Side-chain edits to a minibinder against TsaE

The target is the tRNA threonylcarbamoyladenosine biosynthesis protein TsaE from Gemmatimonadota.

Target sequence, possibly one domain of the protein: MAADSLGYLLGRGAPRAPDRDSLEAWGRALGAVLPRPVVITLEGDLGAGKTTLVRAICVGIGVAAIEAVTSPTFSIIQQYDAPRGPVIHADLYRLRSDAELEMLGWDELVEGAPVLLVEWPDRAVNTLPRDTIHVVLGHDPENADRRLLRIHAPTMR

Starting binder sequence: MLTRRERYQKGLRIFLRLYRRYKGRDPELVRRLFQIFQALFPDFPVDDNNPDLTEEEREELREILAQ

Here is the predicted structure of the unmutated complex.
Amino acid sequence: MAADSLGYLLGRGAPRAPDRDSLEAWGRALGAVLPRPVVITLEGDLGAGKTTLVRAICVGIGVAAIEAVTSPTFSIIQQYDAPRGPVIHADLYRLRSDAELEMLGWDELVEGAPVLLVEWPDRAVNTLPRDTIHVVLGHDPENADRRLLRIHAPTMR
Amino acid sequence: MLTRRERYQKGLRIFLRLYRRYKGRDPELVRRLFQIFQALFPDFPVDDNNPDLTEEEREELREILAQ
Repeated sequence: MAADSLGYLLGRGAPRAPDRDSLEAWGRALGAVLPRPVVITLEGDLGAGKTTLVRAICVGIGVAAIEAVTSPTFSIIQQYDAPRGPVIHADLYRLRSDAELEMLGWDELVEGAPVLLVEWPDRAVNTLPRDTIHVVLGHDPENADRRLLRIHAPTMR
Repeated sequence: MLTRRERYQKGLRIFLRLYRRYKGRDPELVRRLFQIFQALFPDFPVDDNNPDLTEEEREELREILAQ
């Protein structure tokens, strides 16, 4: 049941060019059906909607203090309480080396987090599980109210 | 589950390990690593008398703080 819902949301149920309301609705639905453990990366330029989507996913997960879900660019890592275990939200934009990633205790964090949401994943992509869900957001050049949404999720079995 | 203090102590030991690895090779990286460590643990002042550290680790911290 939950695996069928996840597969639908990552495939046919994923909007191709959502407006903000559609992106947020999709994010909430996705958050409600995520397995544990799960890693999701969010790629996209500044203002492409990565943190908006993270917030929507956190609503679906059941994060209580949703107003605390903000971009962790300066803090690098934030943790949110949720009913089925913490959500770890990382923004790796400022990292310039593997040593800086090691300073985070990254390998242990990836191995132990029930839900890990990673903005700007470039430096860390080779450290992530093969079943990581990769979300890419872009601006729609034809419609400023929309985003282009692309998902790469490896075949699970 | 690690407490906030336990996470800090683990992070400090990771930083000191990286400091030892790079201090003679890449001073700019060492500065960036220290900035990241401070960003991760803003509520914990750096303390060269920390009783949870070995004397060698305390000496290394004194070197860092003297810069």

All structures and outcomes described here are computed predictions, and none is an experimental measurement.

1. R17Y is predicted to diminish binding sharply relative to the starting design. In the binder's first helix, R17 forms a salt bridge with target E102. Tyrosine replaces that flexible, positive side chain with a neutral aromatic ring. The lost charge, the ring's bulk or both could be responsible, but the variant yields no reliable pose from which to judge. The starting sequence remains the working design.

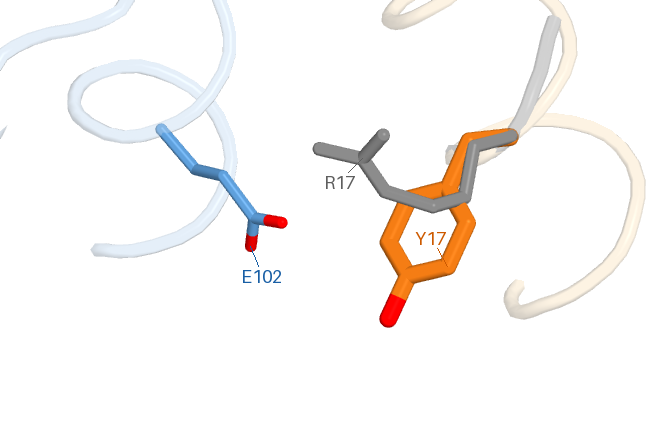
R17Y laid onto the starting design's pose near target E102, with the old side chain in gray, the new one in orange and target residues in blue. Here and below, any dashes link polar atoms that lie close in one sampled model; the description keeps to bonds found in a majority of the models.

2. I14R gives a predicted gain. Isoleucine at this first-helix position packs against target M103. Arginine keeps that contact, extends to target G105 and forms a salt bridge with target E108. It probably suits the site because its hydrocarbon stem can lie against methionine while its charged tip reaches the acid beyond. Elsewhere, binder L29 gains contact with target E100, and binder R17 loses its bridge to E102, so that pair is evidently dispensable here. I14R enters the working design.

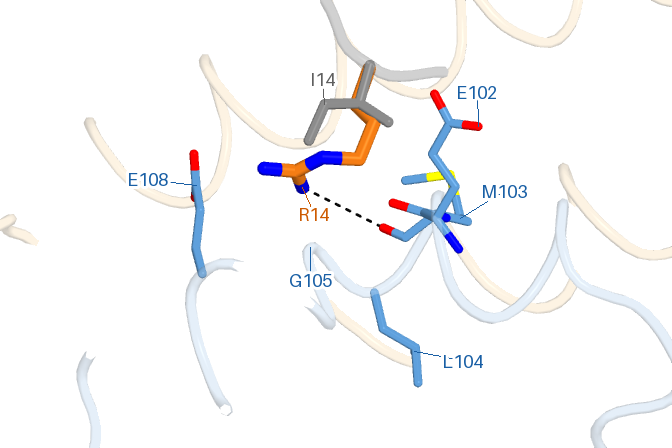
I14R with target E102, M103, L104, G105 and E108.

3. R14Y+L18V is strongly disfavored by the calculation. In the working design, binder R14 spans target M103, G105 and E108, while L18, one helical turn along, rests on target E102 and M103. Tyrosine cannot make the salt bridge to E108, and valine is shorter than leucine and less suited to a helix. Either change could weaken this patch, but no dependable pose emerges and their effects cannot be separated. Neither edit is kept.

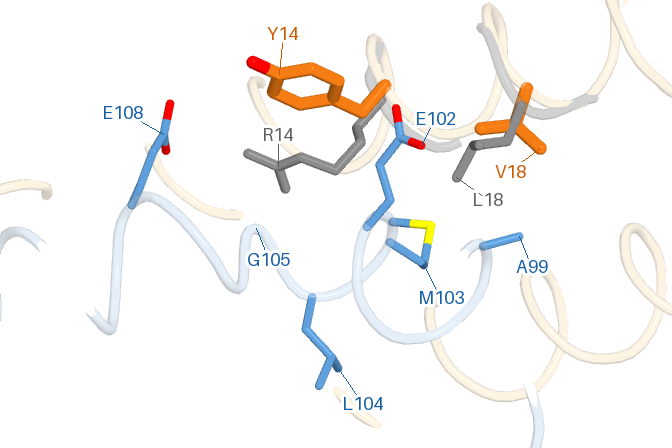
R14Y+L18V laid onto the working design's pose, with target A99, E102, M103, L104, G105 and E108.

4. G11T+R32G underperforms by a wide margin in silico. Binder position 11, in the first helix, only grazes target M103 as either glycine or threonine. In the second helix, R32 lies against target R96 and E100 and forms a salt bridge with E100, despite the nearby positive charge of R96. G32 makes no stable target contact, and glycine also tends to destabilize helices. The pose shifts, and binder Y22 and L29 lose their contacts with target A99 and E100, respectively. Removing the arginine is the likelier cause, although it is not tested alone. The working design is unchanged.

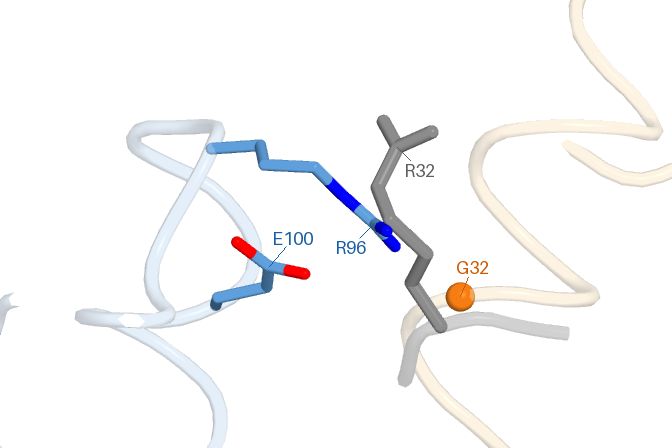
R32G with target R96 and E100.

5. G11T+A39E is predicted to boost binding. Binder T11 now packs against target M103. In the second helix, A39 only brushes target F74, S75 and R94, whereas the longer, negative E39 rests on F74 and forms a salt bridge with R94. Binder M1, L18 and L40 also gain contacts with target Q79, A99 and S75, respectively. In exchange, binder K10 loses its bridge to target E108, Y22 leaves A99 and L29 leaves E100. The new charge pair is a plausible source of the gain, but neither edit can be credited alone. Both are carried forward, and the acceptance of T11 here adds to the suspicion that R32G caused the preceding loss.

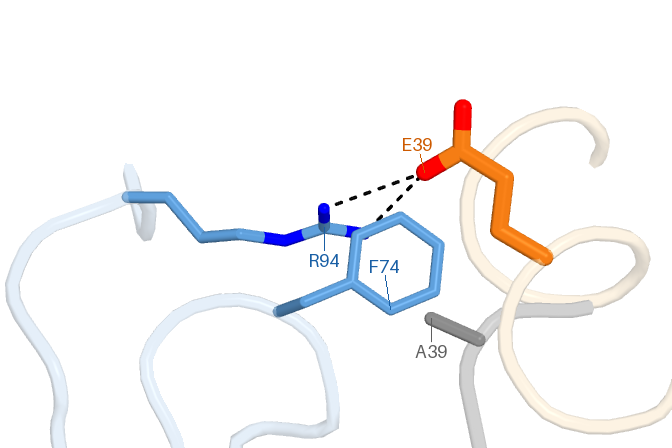
A39E with target F74 and R94.

6. M1F leaves predicted binding essentially unchanged. Methionine at the binder's N-terminus packs against target Q79, and phenylalanine keeps this contact while adding target P86. Aromatic rings often pack well on proline, but the extra contact brings no clear benefit, perhaps because it lies on a flexible chain end. The working design keeps M1.

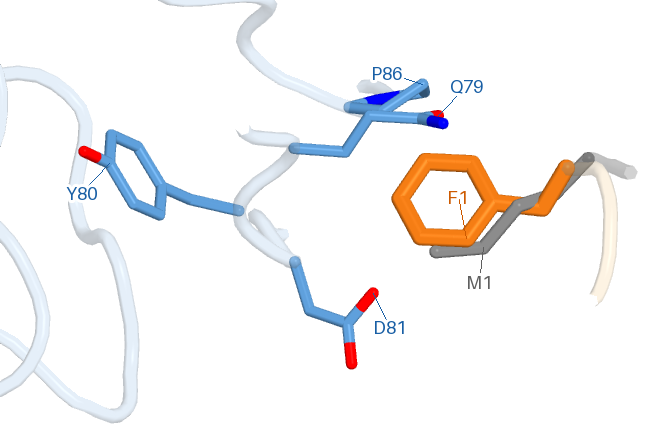
M1F with target Q79, Y80, D81 and P86.

7. M1N+R32Y produces a large predicted loss. Binder N1 trades packing on target Q79 for a hydrogen bond to target D81. Binder Y32 still lies against target R96 and E100, but a neutral hydrogen bond replaces the salt bridge to E100. The hydrogen bond that R32 makes to the backbone of target R94 disappears, as does the contact of binder I36 with E100. Together with variant 4, this suggests that position 32 needs arginine's charge and hydrogen bonding as well as its bulk, though both variants carry a second edit. The pair is discarded.

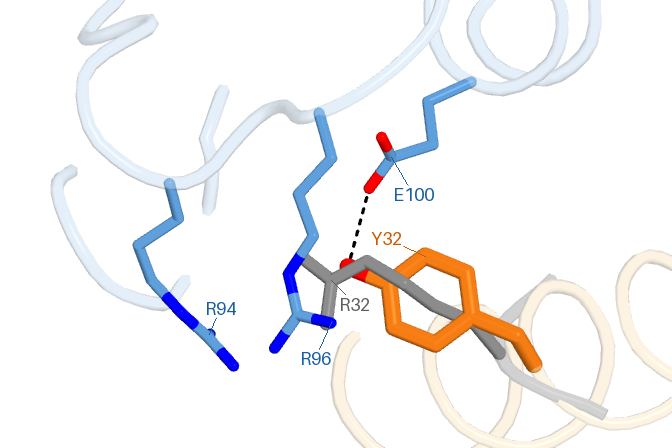
R32Y with target R94, R96 and E100.

8. L40M is predicted to be advantageous. In the working design, this second-helix leucine packs only against target S75. Methionine keeps S75 and also reaches target I76 and L104. Its longer, unbranched side chain probably fits more easily between these nonpolar residues, one on a loop and the other on a helix. At the binder's N-terminus, M1 gains contact with target D81 and L2 forms a backbone hydrogen bond to target Q79. L40M joins the working design.

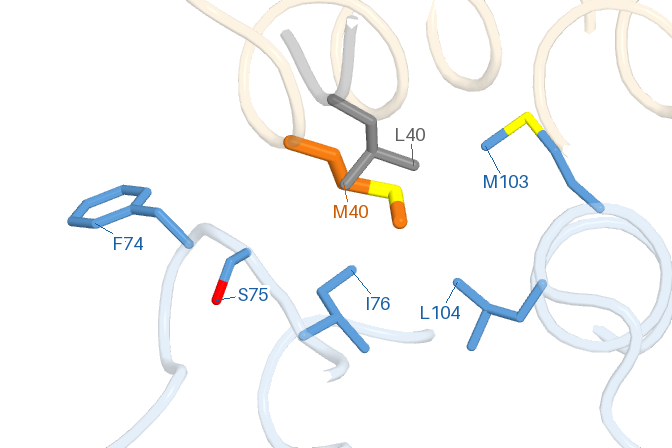
L40M with target F74, S75, I76, M103 and L104.

9. R13K+R17K is predicted to be tolerated, with no real gain or loss. Neither of these first-helix positions holds a persistent target contact before or after the edits. Lysine preserves the positive charge and flexibility of arginine, so little change is expected at such sites. The result says little about less conservative replacements, such as the tyrosine of variant 1. Both arginines stay.

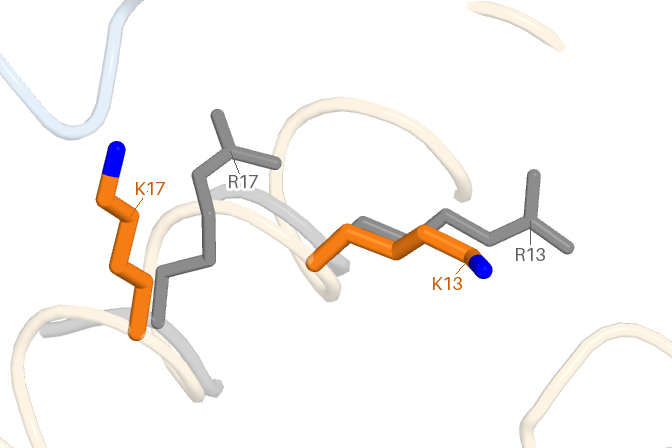
R13K+R17K, with no target residue near enough to be drawn.

10. F15I underperforms the working design in silico. Both side chains pack against target M103 from the binder's first helix, but with isoleucine, binder L18 loses contact with target A99 and binder F37 loses contact with M103. The phenyl ring may therefore support neighboring side chains as well as touching the target, a role that the smaller, β-branched isoleucine would fill less well. F15 is retained.

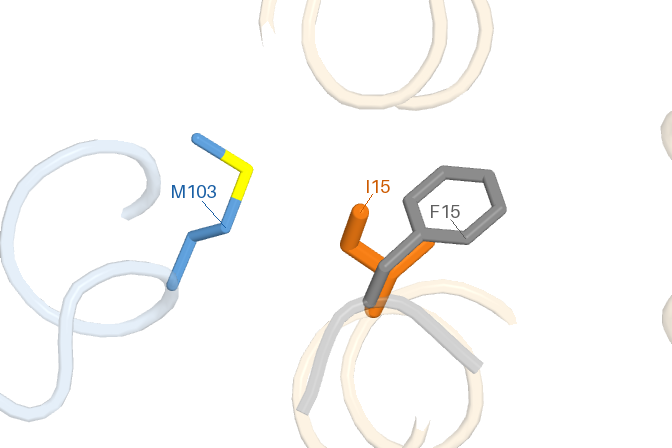
F15I with target M103.

11. F15K+L29H is predicted to be severely damaging. Binder F15 packs against target M103, and L29, in the second helix, against target A99. The edits put a charged side chain and a polar ring into these two nonpolar contacts, where burying them would probably be costly. The calculation finds no trustworthy pose, so this remains an inference, and the loss cannot be divided between the edits. Neither is adopted.

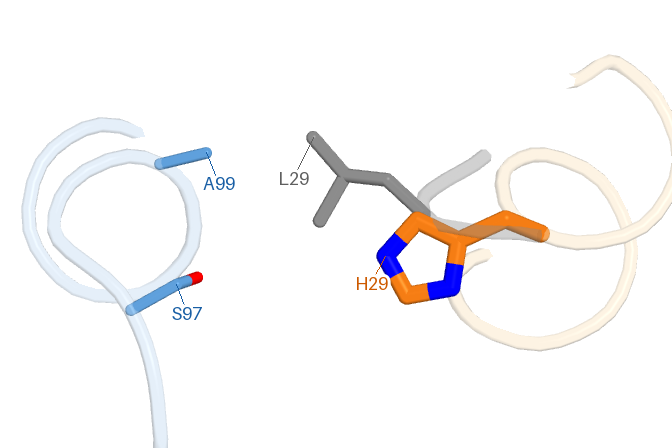
L29H laid onto the working design's pose, with target S97 and A99.

12. M1F, now in the design carrying M40, again makes no appreciable difference to predicted binding. Binder M1 touches target Q79 and D81, whereas F1 touches Q79 and P86. One peripheral contact is exchanged for another, consistent with a terminus that accepts either nonpolar side chain. Methionine is kept.

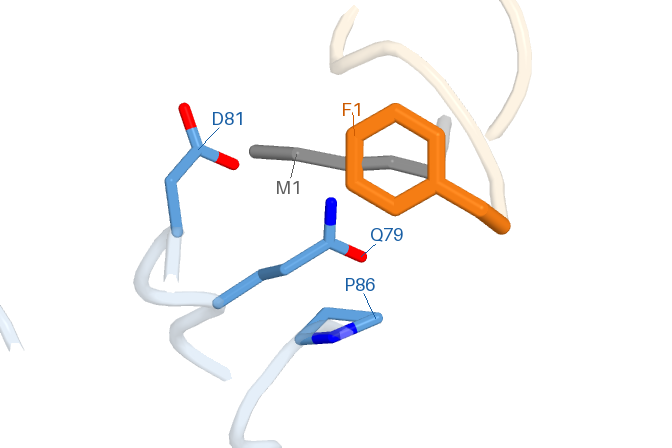
M1F with target Q79, D81 and P86.

13. L2Y+L29V performs about as well as the working design in silico. In the binder's N-terminal loop, Y2 keeps the backbone hydrogen bond to target Q79 and adds both packing and a hydrogen bond with target E108. However, the shorter V29 only skims target A99, on which leucine packs, and binder M1 loses contact with target D81. These changes may offset each other, or each may matter little. The edits are not carried forward.

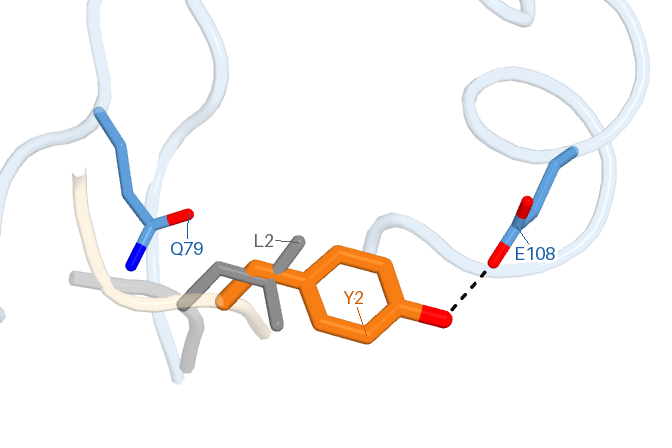
L2Y with target Q79 and E108.

14. T3S is neutral in the calculation. Neither threonine nor serine at this binder loop position makes a lasting target contact, and both are small hydroxyl-bearing residues. The salt bridge between binder R14 and target E108 is absent in the variant, a change that the local contacts do not explain. Its absence without a penalty cautions against attributing the value of R14 entirely to that pair. The working design keeps T3.

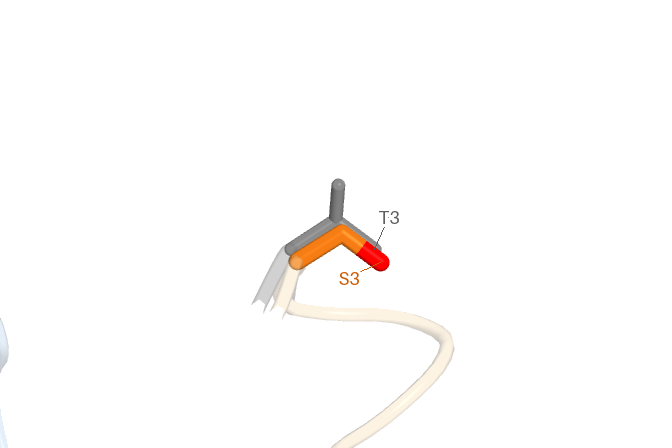
T3S, with no target residue within drawing range.

15. L18F+F37I leads to a steep predicted loss. Binder F18 touches the same target residues as leucine, namely A99, E102 and M103, and I37 in the second helix still touches M103. The contacts that disappear belong to other binder residues: R21 loses its salt bridge with target E102, and L33 no longer packs on A99. Adding bulk on one helix while removing it from the other may distort their joint fit around M103, although neither edit is isolated. L18 and F37 remain.

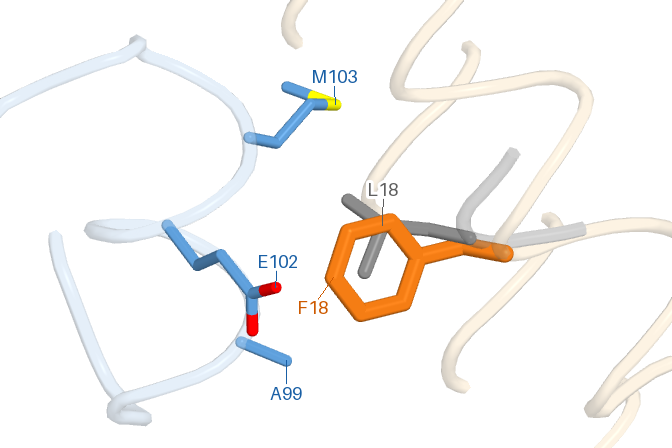
L18F with target A99, E102 and M103.

16. E39D brings neither a predicted gain nor a predicted loss. In the working design, the target contact of binder E39 is its salt bridge with R94. Aspartate preserves this bridge and also packs against target F74. The site appears to accept a negative side chain of either length, and E39 is retained.

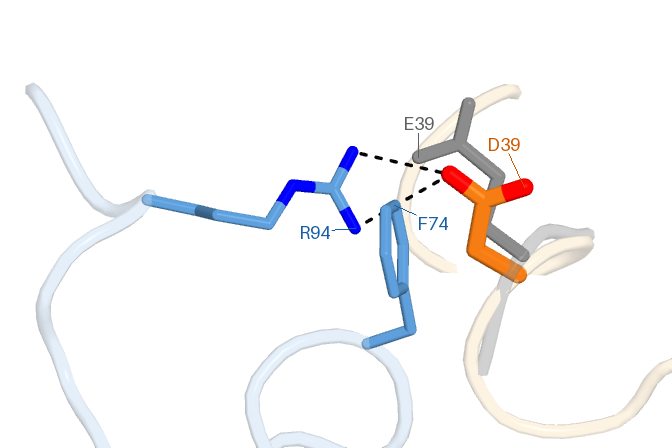
E39D with target F74 and R94.

The best design overall is variant 8, which carries G11T+I14R+A39E+L40M. It greatly outperforms the starting design in silico, and its interface is predicted with confidence.

Final binder sequence: MLTRRERYQKTLRRFLRLYRRYKGRDPELVRRLFQIFQEMFPDFPVDDNNPDLTEEEREELREILAQ

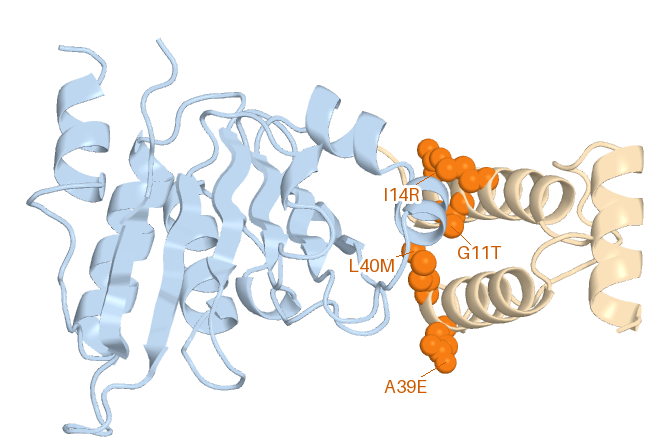
The final complex, with the target in pale blue, the binder in pale orange and the side chains that differ from the start as orange spheres.

Against this target, the predictions favor a nonpolar core built around target M103 and A99. Binder F15, L18, L33, I36 and F37 surround M103, while L18, L29 and L33 cover A99. Shape seems to matter as well as hydrophobicity, with phenylalanine preferred to isoleucine at binder position 15. At position 40, the flexible methionine is preferred to leucine and extends the core to target I76 and L104.

Around this core, the predictions favor long, positive binder side chains facing the target's glutamates: R14 at E108, R21 at E102 and R32 at E100, with R32 also bonding to the backbone of target R94. An acid at binder position 39, either glutamate or aspartate, complements the R94 side chain. Binder positions 1 to 3, 13 and 17 accept some substitutions without benefit. The calculations argue against tyrosine at binder position 17 and, on the less direct evidence of paired edits, against replacing R14 or R32 with the neutral residues tried, resizing L18 or F37, or placing polar side chains at positions 15 and 29.